# Minibinder mutations against a phage GroES-family chaperonin

The target was a GroES chaperonin family protein from an uncultured Caudovirales phage.

Target sequence: MLINKNTVASGDIACFKLVNGDEIVAKVVELLGDGFLVNRPCTVIPSQQGLGLMQSLISADINTNITLSKSHVIMYAPVITDIENHYIRTTTGIQPAKSGIIT

Starting minibinder: SKLRLAIRIILREIRRRARRASRRERRALRIMYRWLVRRYRRDLAGSDEDFSEDEFGDDDFGGEDPEFVRKTRNNARNQVRLYLQQLRNAQ

The predicted pose of the binder on its target:
Amino acid sequence: MLINKNTVASGDIACFKLVNGDEIVAKVVELLGDGFLVNRPCTVIPSQQGLGLMQSLISADINTNITLSKSHVIMYAPVITDIENHYIRTTTGIQPAKSGIIT
Amino acid sequence: SKLRLAIRIILREIRRRARRASRRERRALRIMYRWLVRRYRRDLAGSDEDFSEDEFGDDDFGGEDPEFVRKTRNNARNQVRLYLQQLRNAQ
């Protein structure tokens, strides 16, 4: 198998800059030929309290895997550890040892 | 309060999304928005920002699928819980 040069693999928590200007963070379930199968995409909302995450699809079942077409993605990359931990905490309810990660 | 802040952020984001939403998206956003405004009316009272229930204008009248309404309301409830948790974790 060719090691692909994009920066995302199955299992990663990745960010995606969309053509509509939004940025989302999601778990990559599977790489597709024309996109990504992701779980629990959250839109990034900057605020005075730090970066907030709000589910991207309001009317969909929160646990449904969602197809994200490459035609709608300007750029994408795995997130840094702090953002990954924030995403996991937000989407699973698992709270690691308290820290100032969202400072 | 953190609950008041969470609700305001969520309502602003719904408003932002509605400006470019498709008809179906707009229906979901309106259901979510109106439920939040009604449910948290007391928490929003005295705010310098007004959140009107008719913010999105009139949508086409049609019978809403009860399952669609129920899922959208549940998603609104979950979003409040999760965003409030994010704000609490930021302490």

All structures and binding effects described here were computed, not measured, and may be mistaken.

## The binder's helix 3

In step 1, the Leu87Phe variant was a weaker predicted binder than the parent sequence, the best design so far. Leu87 had packed against target Gln49, whereas the variant could not be placed reliably. The larger, rigid ring may have fitted poorly beside this polar loop residue.

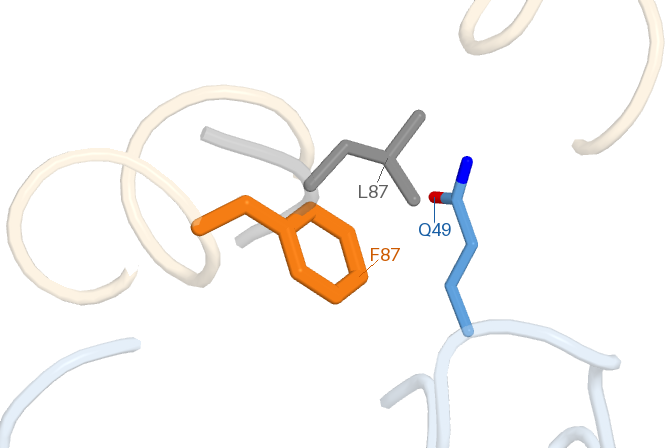
Leu87Phe beside target Gln49, with the old side chain in gray, the new one in orange and target residues in blue. The close-ups each come from a single predicted structure, whose polar contacts are dashed; only those that persist from model to model count as bonds in the text.

Step 2, Asn75His, was classed as reducing predicted affinity. Asn75 had hydrogen-bonded to the backbone of target Ile58, and the variant's binding mode was uncertain. Histidine can also form hydrogen bonds, but its ring probably could not reproduce the small amide's geometry.

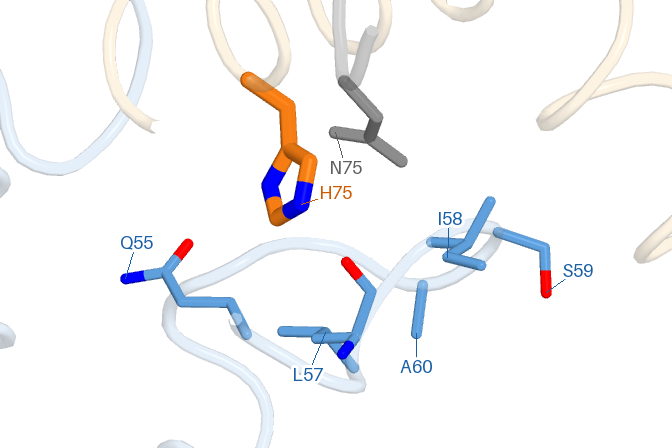
Asn75His with target Gln55 and Leu57 through Ala60.

With Tyr83Pro, in step 3, the target was expected to be held far more weakly. Tyr83 had rested on target Gly52, whose lack of a side chain lets a ring approach the backbone. No dependable complex emerged; proline removed that ring and probably distorted helix 3.

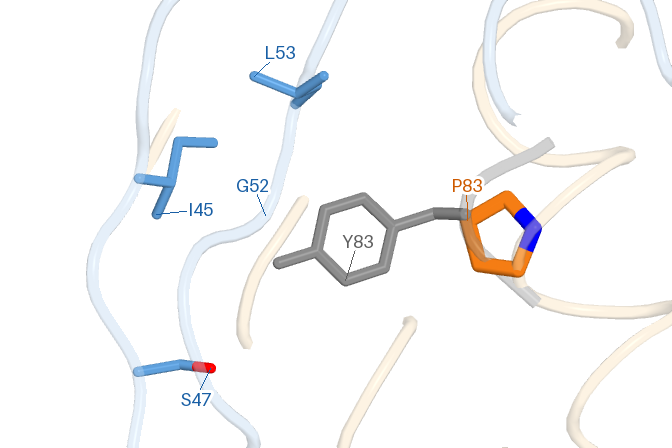
Tyr83Pro laid onto the parent's pose, with target Ile45, Ser47, Gly52 and Leu53.

The Gln86Met variant of step 4 was a much weaker predicted binder. Gln86 had hydrogen-bonded to the backbone of target Leu53 and packed against target Leu53, His86 and Thr90. Methionine offers similar bulk without the amide, so the lack of a settled pose suggested that packing alone was insufficient.

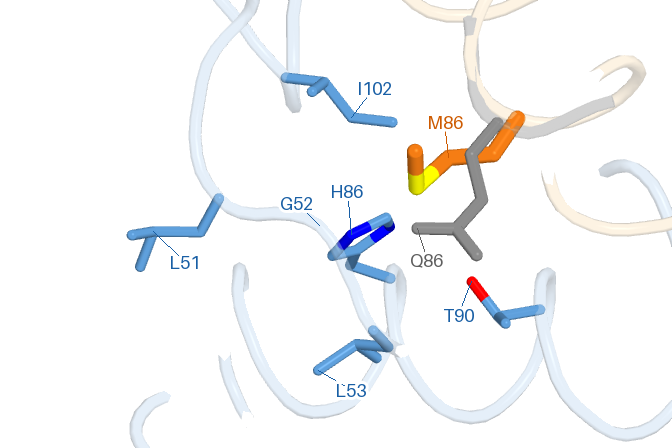
Gln86Met laid onto the parent's pose, with target Leu51, Gly52, Leu53, His86, Thr90 and Ile102.

## Positions across the three helices

Step 5 combined Ile9Leu, Glu13Asp and Arg20Lys in helix 1 and sharply reduced predicted affinity. Ile9 had grazed target Ile45 and Ser47, Glu13 had packed on target Ile45 and Met54, and Arg20 had formed a salt bridge with target Asp22. The variant had no clear docking position. Charges were preserved, so shape or reach probably mattered, though no single mutation could be blamed.

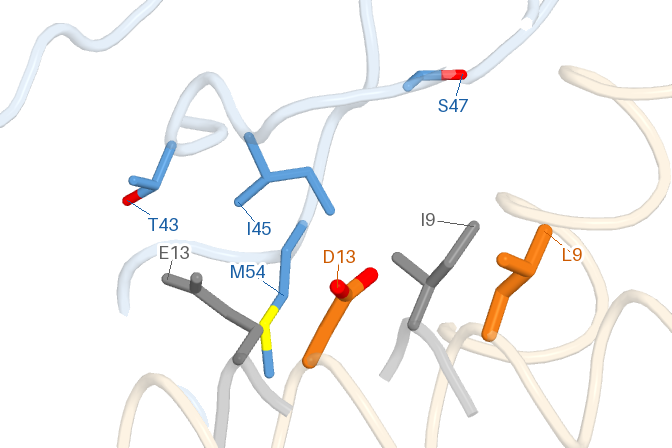
Glu13Asp and Ile9Leu with target Thr43, Ile45, Ser47 and Met54.

Under Met32Leu, in step 6, the modelled hold on the target weakened. Met32, in helix 2, had packed against target Ile58, and the variant's placement was doubtful. Leucine is also hydrophobic, but its branched side chain may have crowded this loop.

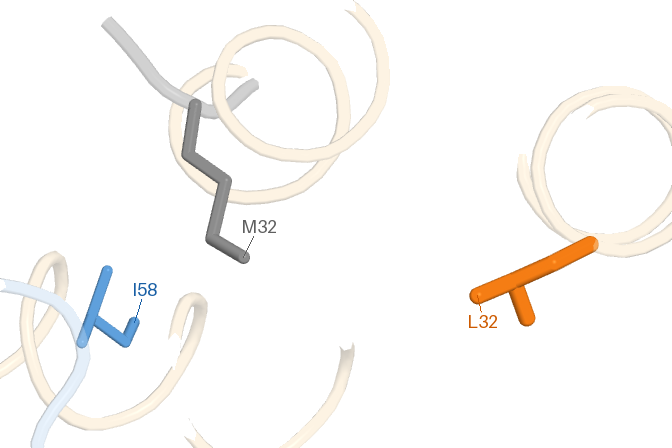
Met32Leu laid onto the parent's pose, with target Ile58.

In step 7, the Asn75Leu variant was predicted to bind far more weakly than the parent sequence. Leucine approximates asparagine's shape but cannot make its hydrogen bond to the target's Ile58 backbone, and no convincing complex resulted. Together with the histidine variant, this suggested a need for both small size and polarity.

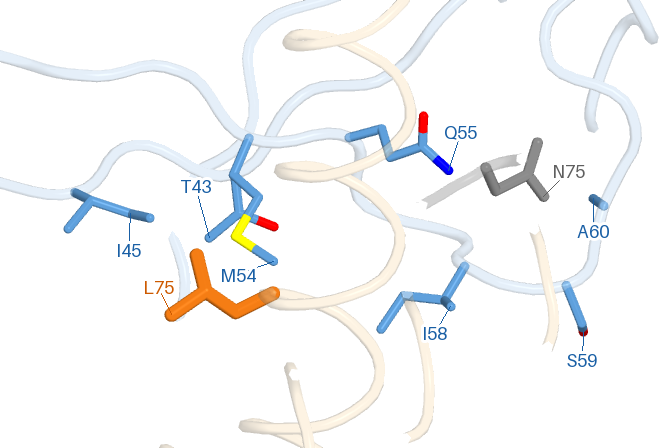
Asn75Leu laid onto the parent's pose, with target Thr43, Ile45, Met54, Gln55, Ile58, Ser59 and Ala60.

Gln86Asn, in step 8, counted as strongly affinity-reducing in the prediction. The binder's position was again unresolved. The amide remained but sat one methylene closer to the helix, probably too far from the target's Leu53 backbone. Position 86 thus appeared to need glutamine's length as well as its polar tip.

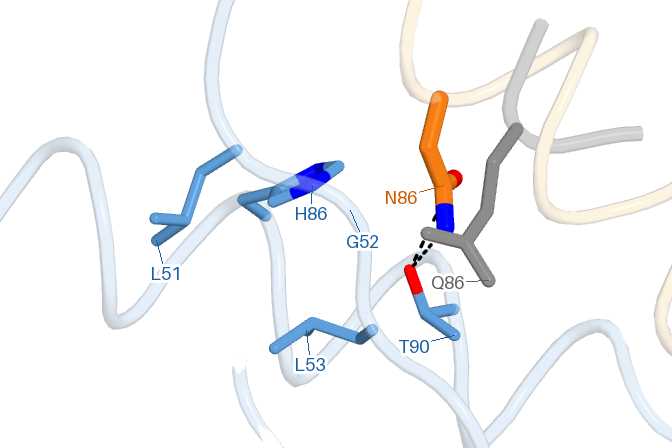
Gln86Asn with target Leu51, Gly52, Leu53, His86 and Thr90.

With Glu25Ser, in step 9, the target was expected to be held more tightly, and the variant became the parent sequence. Neither residue at this helix 2 position touched the target consistently, so contacts did not explain the gain.

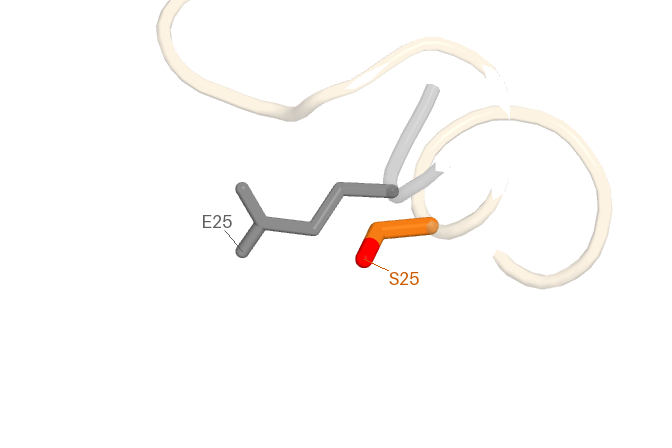
Glu25Ser, with no target residue near enough to be drawn.

## Helix 1 and accompanying positions

The step 10 variant, carrying Ile10Val, Arg17Gln and Phe68Gln, was a far weaker predicted binder than the parent sequence. In that parent, Ile10 had packed on target Met54, while Arg17 had hydrogen-bonded to the backbone of target Met54 and Gln55 and lain against Met54 and Ser56. Phe68, in helix 3, had lacked a stable contact. The variant gave no reliable pose, perhaps because the shorter helix 1 side chains fell short of the target in this background.

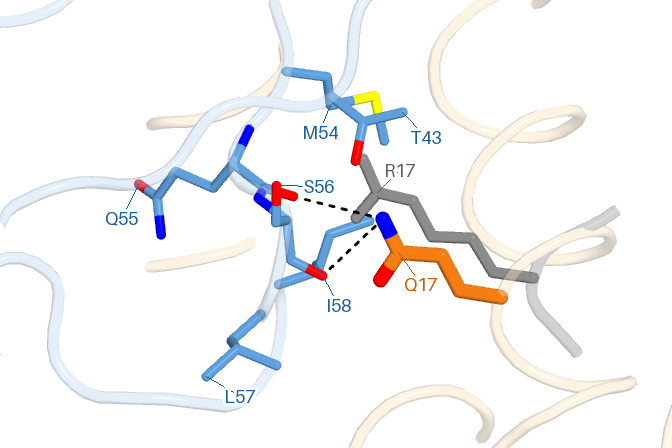
Arg17Gln with target Thr43 and Met54 through Ile58.

Step 11, Ile9Lys, was classed as greatly reducing predicted affinity. Ile9 had packed against target Ile45 in the current parent, and the variant could not be docked with confidence. A charged, flexible side chain was probably a poor partner for this hydrophobic strand residue.

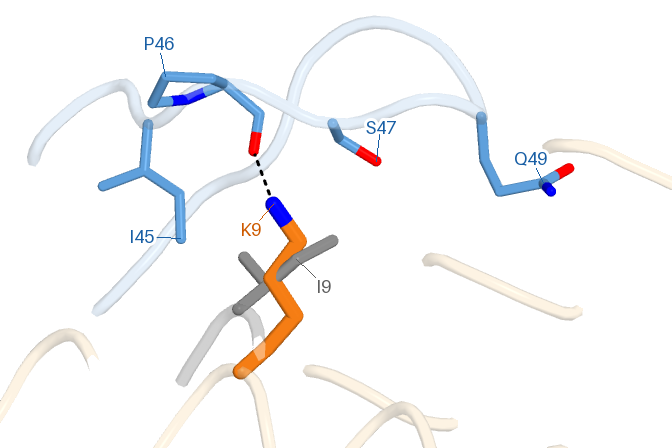
Ile9Lys with target Ile45, Pro46, Ser47 and Gln49.

With Arg17Gln, Arg20Asn and Lys71Phe, in step 12, the modelled grip was much looser. The mutations replaced Arg17 at the target backbone, Arg20 in its salt bridge with target Asp22, and Lys71, which had no persistent contact. No clear binding mode remained. Losing the charge pair was a plausible cause, but it was not tested alone.

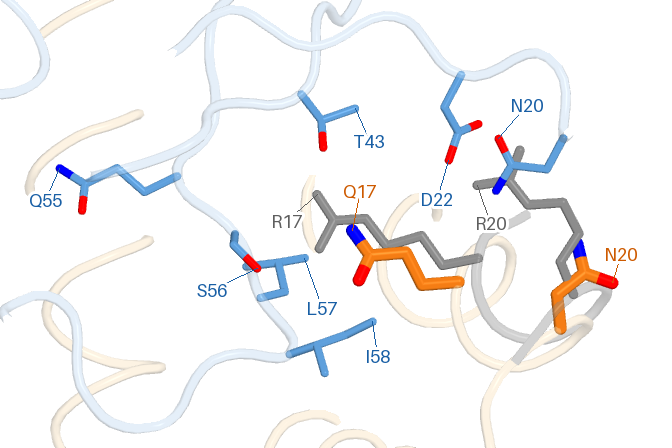
Arg17Gln and Arg20Asn with target Asn20, Asp22, Thr43 and Gln55 through Ile58.

The Ile10Leu, Tyr33Phe and Tyr83Ala variant of step 13 was a weaker predicted binder. Leu10 kept the packing on target Met54, and position 33 had no lasting contact before or after. Ala83 lost the tyrosine's contact with target Gly52, while Asn75 gained a hydrogen bond to the backbone of target Ala60. The missing ring may have outweighed that gain, consistent with Tyr83Pro, although the mutations were not separated.

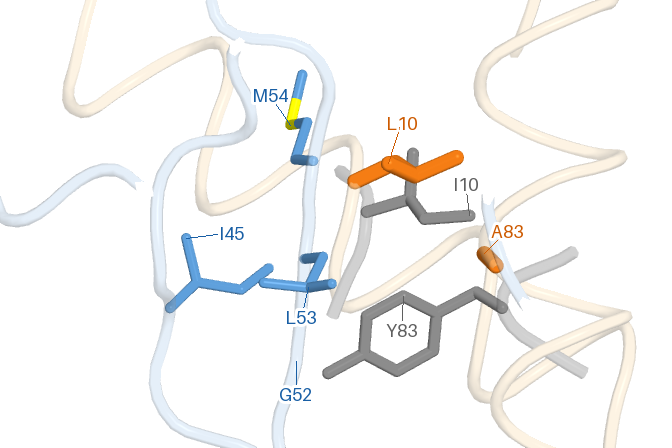
Tyr83Ala and Ile10Leu with target Ile45, Gly52, Leu53 and Met54.

Step 14, comprising Ile9Leu, Glu13Tyr and Leu82Thr, markedly lowered predicted affinity. Ile9 had packed on target Ile45, Glu13 on target Ile45 and Met54, and Leu82 had only brushed target Gln55 and Thr90. The variant's pose was indeterminate. As in step 5, reshaping positions 9 and 13 together may have spoiled the fit over Ile45.

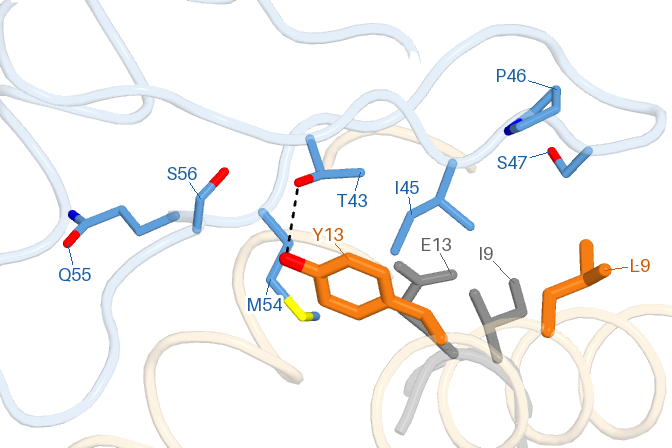
Glu13Tyr and Ile9Leu with target Thr43, Ile45, Pro46, Ser47, Met54, Gln55 and Ser56.

## The target's Ile58 loop

With Met32Ala, in step 15, the target was expected to be held more tightly, and the mutation joined the parent sequence. Ala32 still touched target Ile58, although binder Leu29 no longer did. Ile14 gained packing on target Met54, Arg17 a hydrogen bond to target Thr43, and Asn75 one to the backbone of target Ala60. Given the leucine result, a small side chain may have left the loop more room to settle.

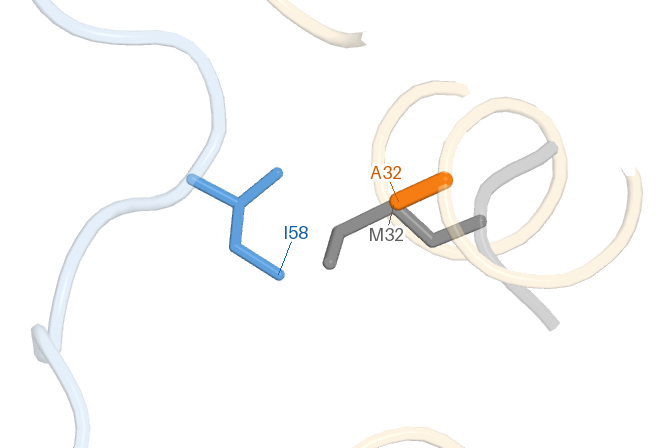
Met32Ala with target Ile58.

Step 16 applied Ile10Val, Arg17Gln and Phe68Gln to this parent sequence; the variant was a far stronger predicted binder and was retained. Val10 kept the contact with target Met54. Arg17 had hydrogen-bonded to target Thr43 and the Gln55 and Ser56 backbone, and packed on Met54 and Ser56. Gln17 kept those backbone bonds, gave up the rest, and added packing and a backbone bond at target Ile58. Gln68 replaced packing on target Ser59 with a hydrogen bond to its backbone.

Elsewhere, Leu29 gained packing on target Ile58 and Ser59, and Lys71 formed a salt bridge with target Asp61. Glu13 lost contact with target Ile45, Ile14 with target Met54, and Arg20 lost a bond to the backbone of target Asn20. Neutral amides plausibly suited the loop's exposed backbone, but no mutation could be credited alone. The same set had fared poorly in step 10, when the parent differed only by Met32, so its benefit apparently depended on Ala32.

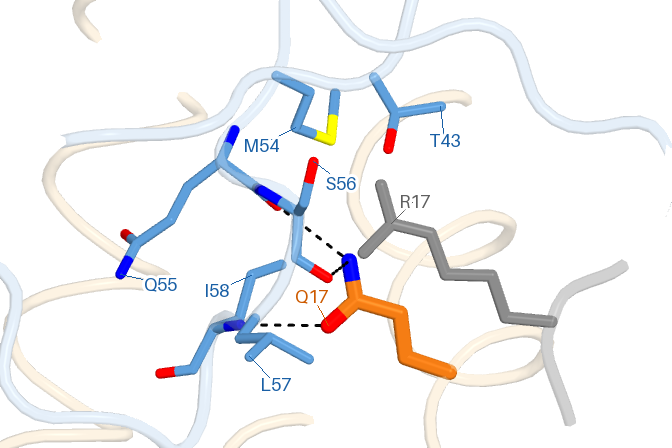
Arg17Gln with target Thr43 and Met54 through Ile58.

## What the target wants

The best design carried Ile10Val, Arg17Gln, Glu25Ser, Met32Ala and Phe68Gln. Its predicted binding far exceeded that of the starting design, and its interface was modelled with confidence.

Final minibinder: SKLRLAIRIVLREIRRQARRASRRSRRALRIAYRWLVRRYRRDLAGSDEDFSEDEFGDDDFGGEDPEQVRKTRNNARNQVRLYLQQLRNAQ

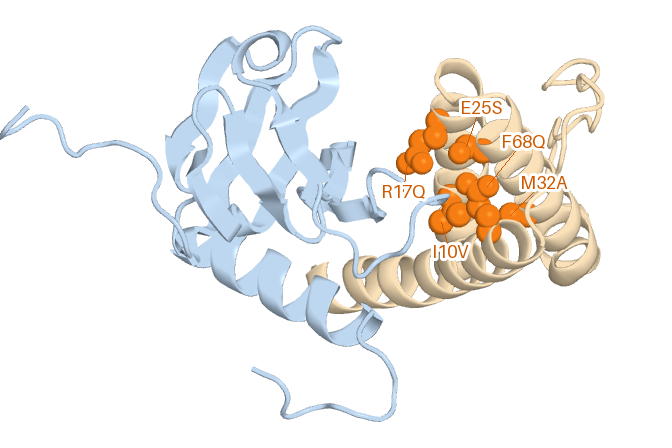
The final complex, with the target in pale blue, the binder in pale orange and side chains differing from the start as orange spheres.

The predictions favored amide side chains along the target backbone from Leu53 to Ala60: binder Gln86 at Leu53, Gln79 at Gln55, Gln17 at Gln55, Ser56 and Ile58, Asn75 at Ile58 and Ala60, and Gln68 at Ser59. Gln17 and Gln68 were favored only in combination with Val10 and Ala32.

Packing came from binder Ile9 on target Ile45, Val10 and Glu13 on Met54, Tyr83 on Gly52 and Met54, and Leu29 on Ile58 and Ser59. Binder Arg16 and Arg20 paired with target Asp22, and Lys71 with Asp61, although none of these charges was tested alone.

The predictions argued against replacing binder Asn75 or Gln86, even with similar shapes, and against lysine at position 9, leucine at 32, proline at 83 and phenylalanine at 87. They favored a small residue at position 32, with precisely sized amides gripping the target's loop.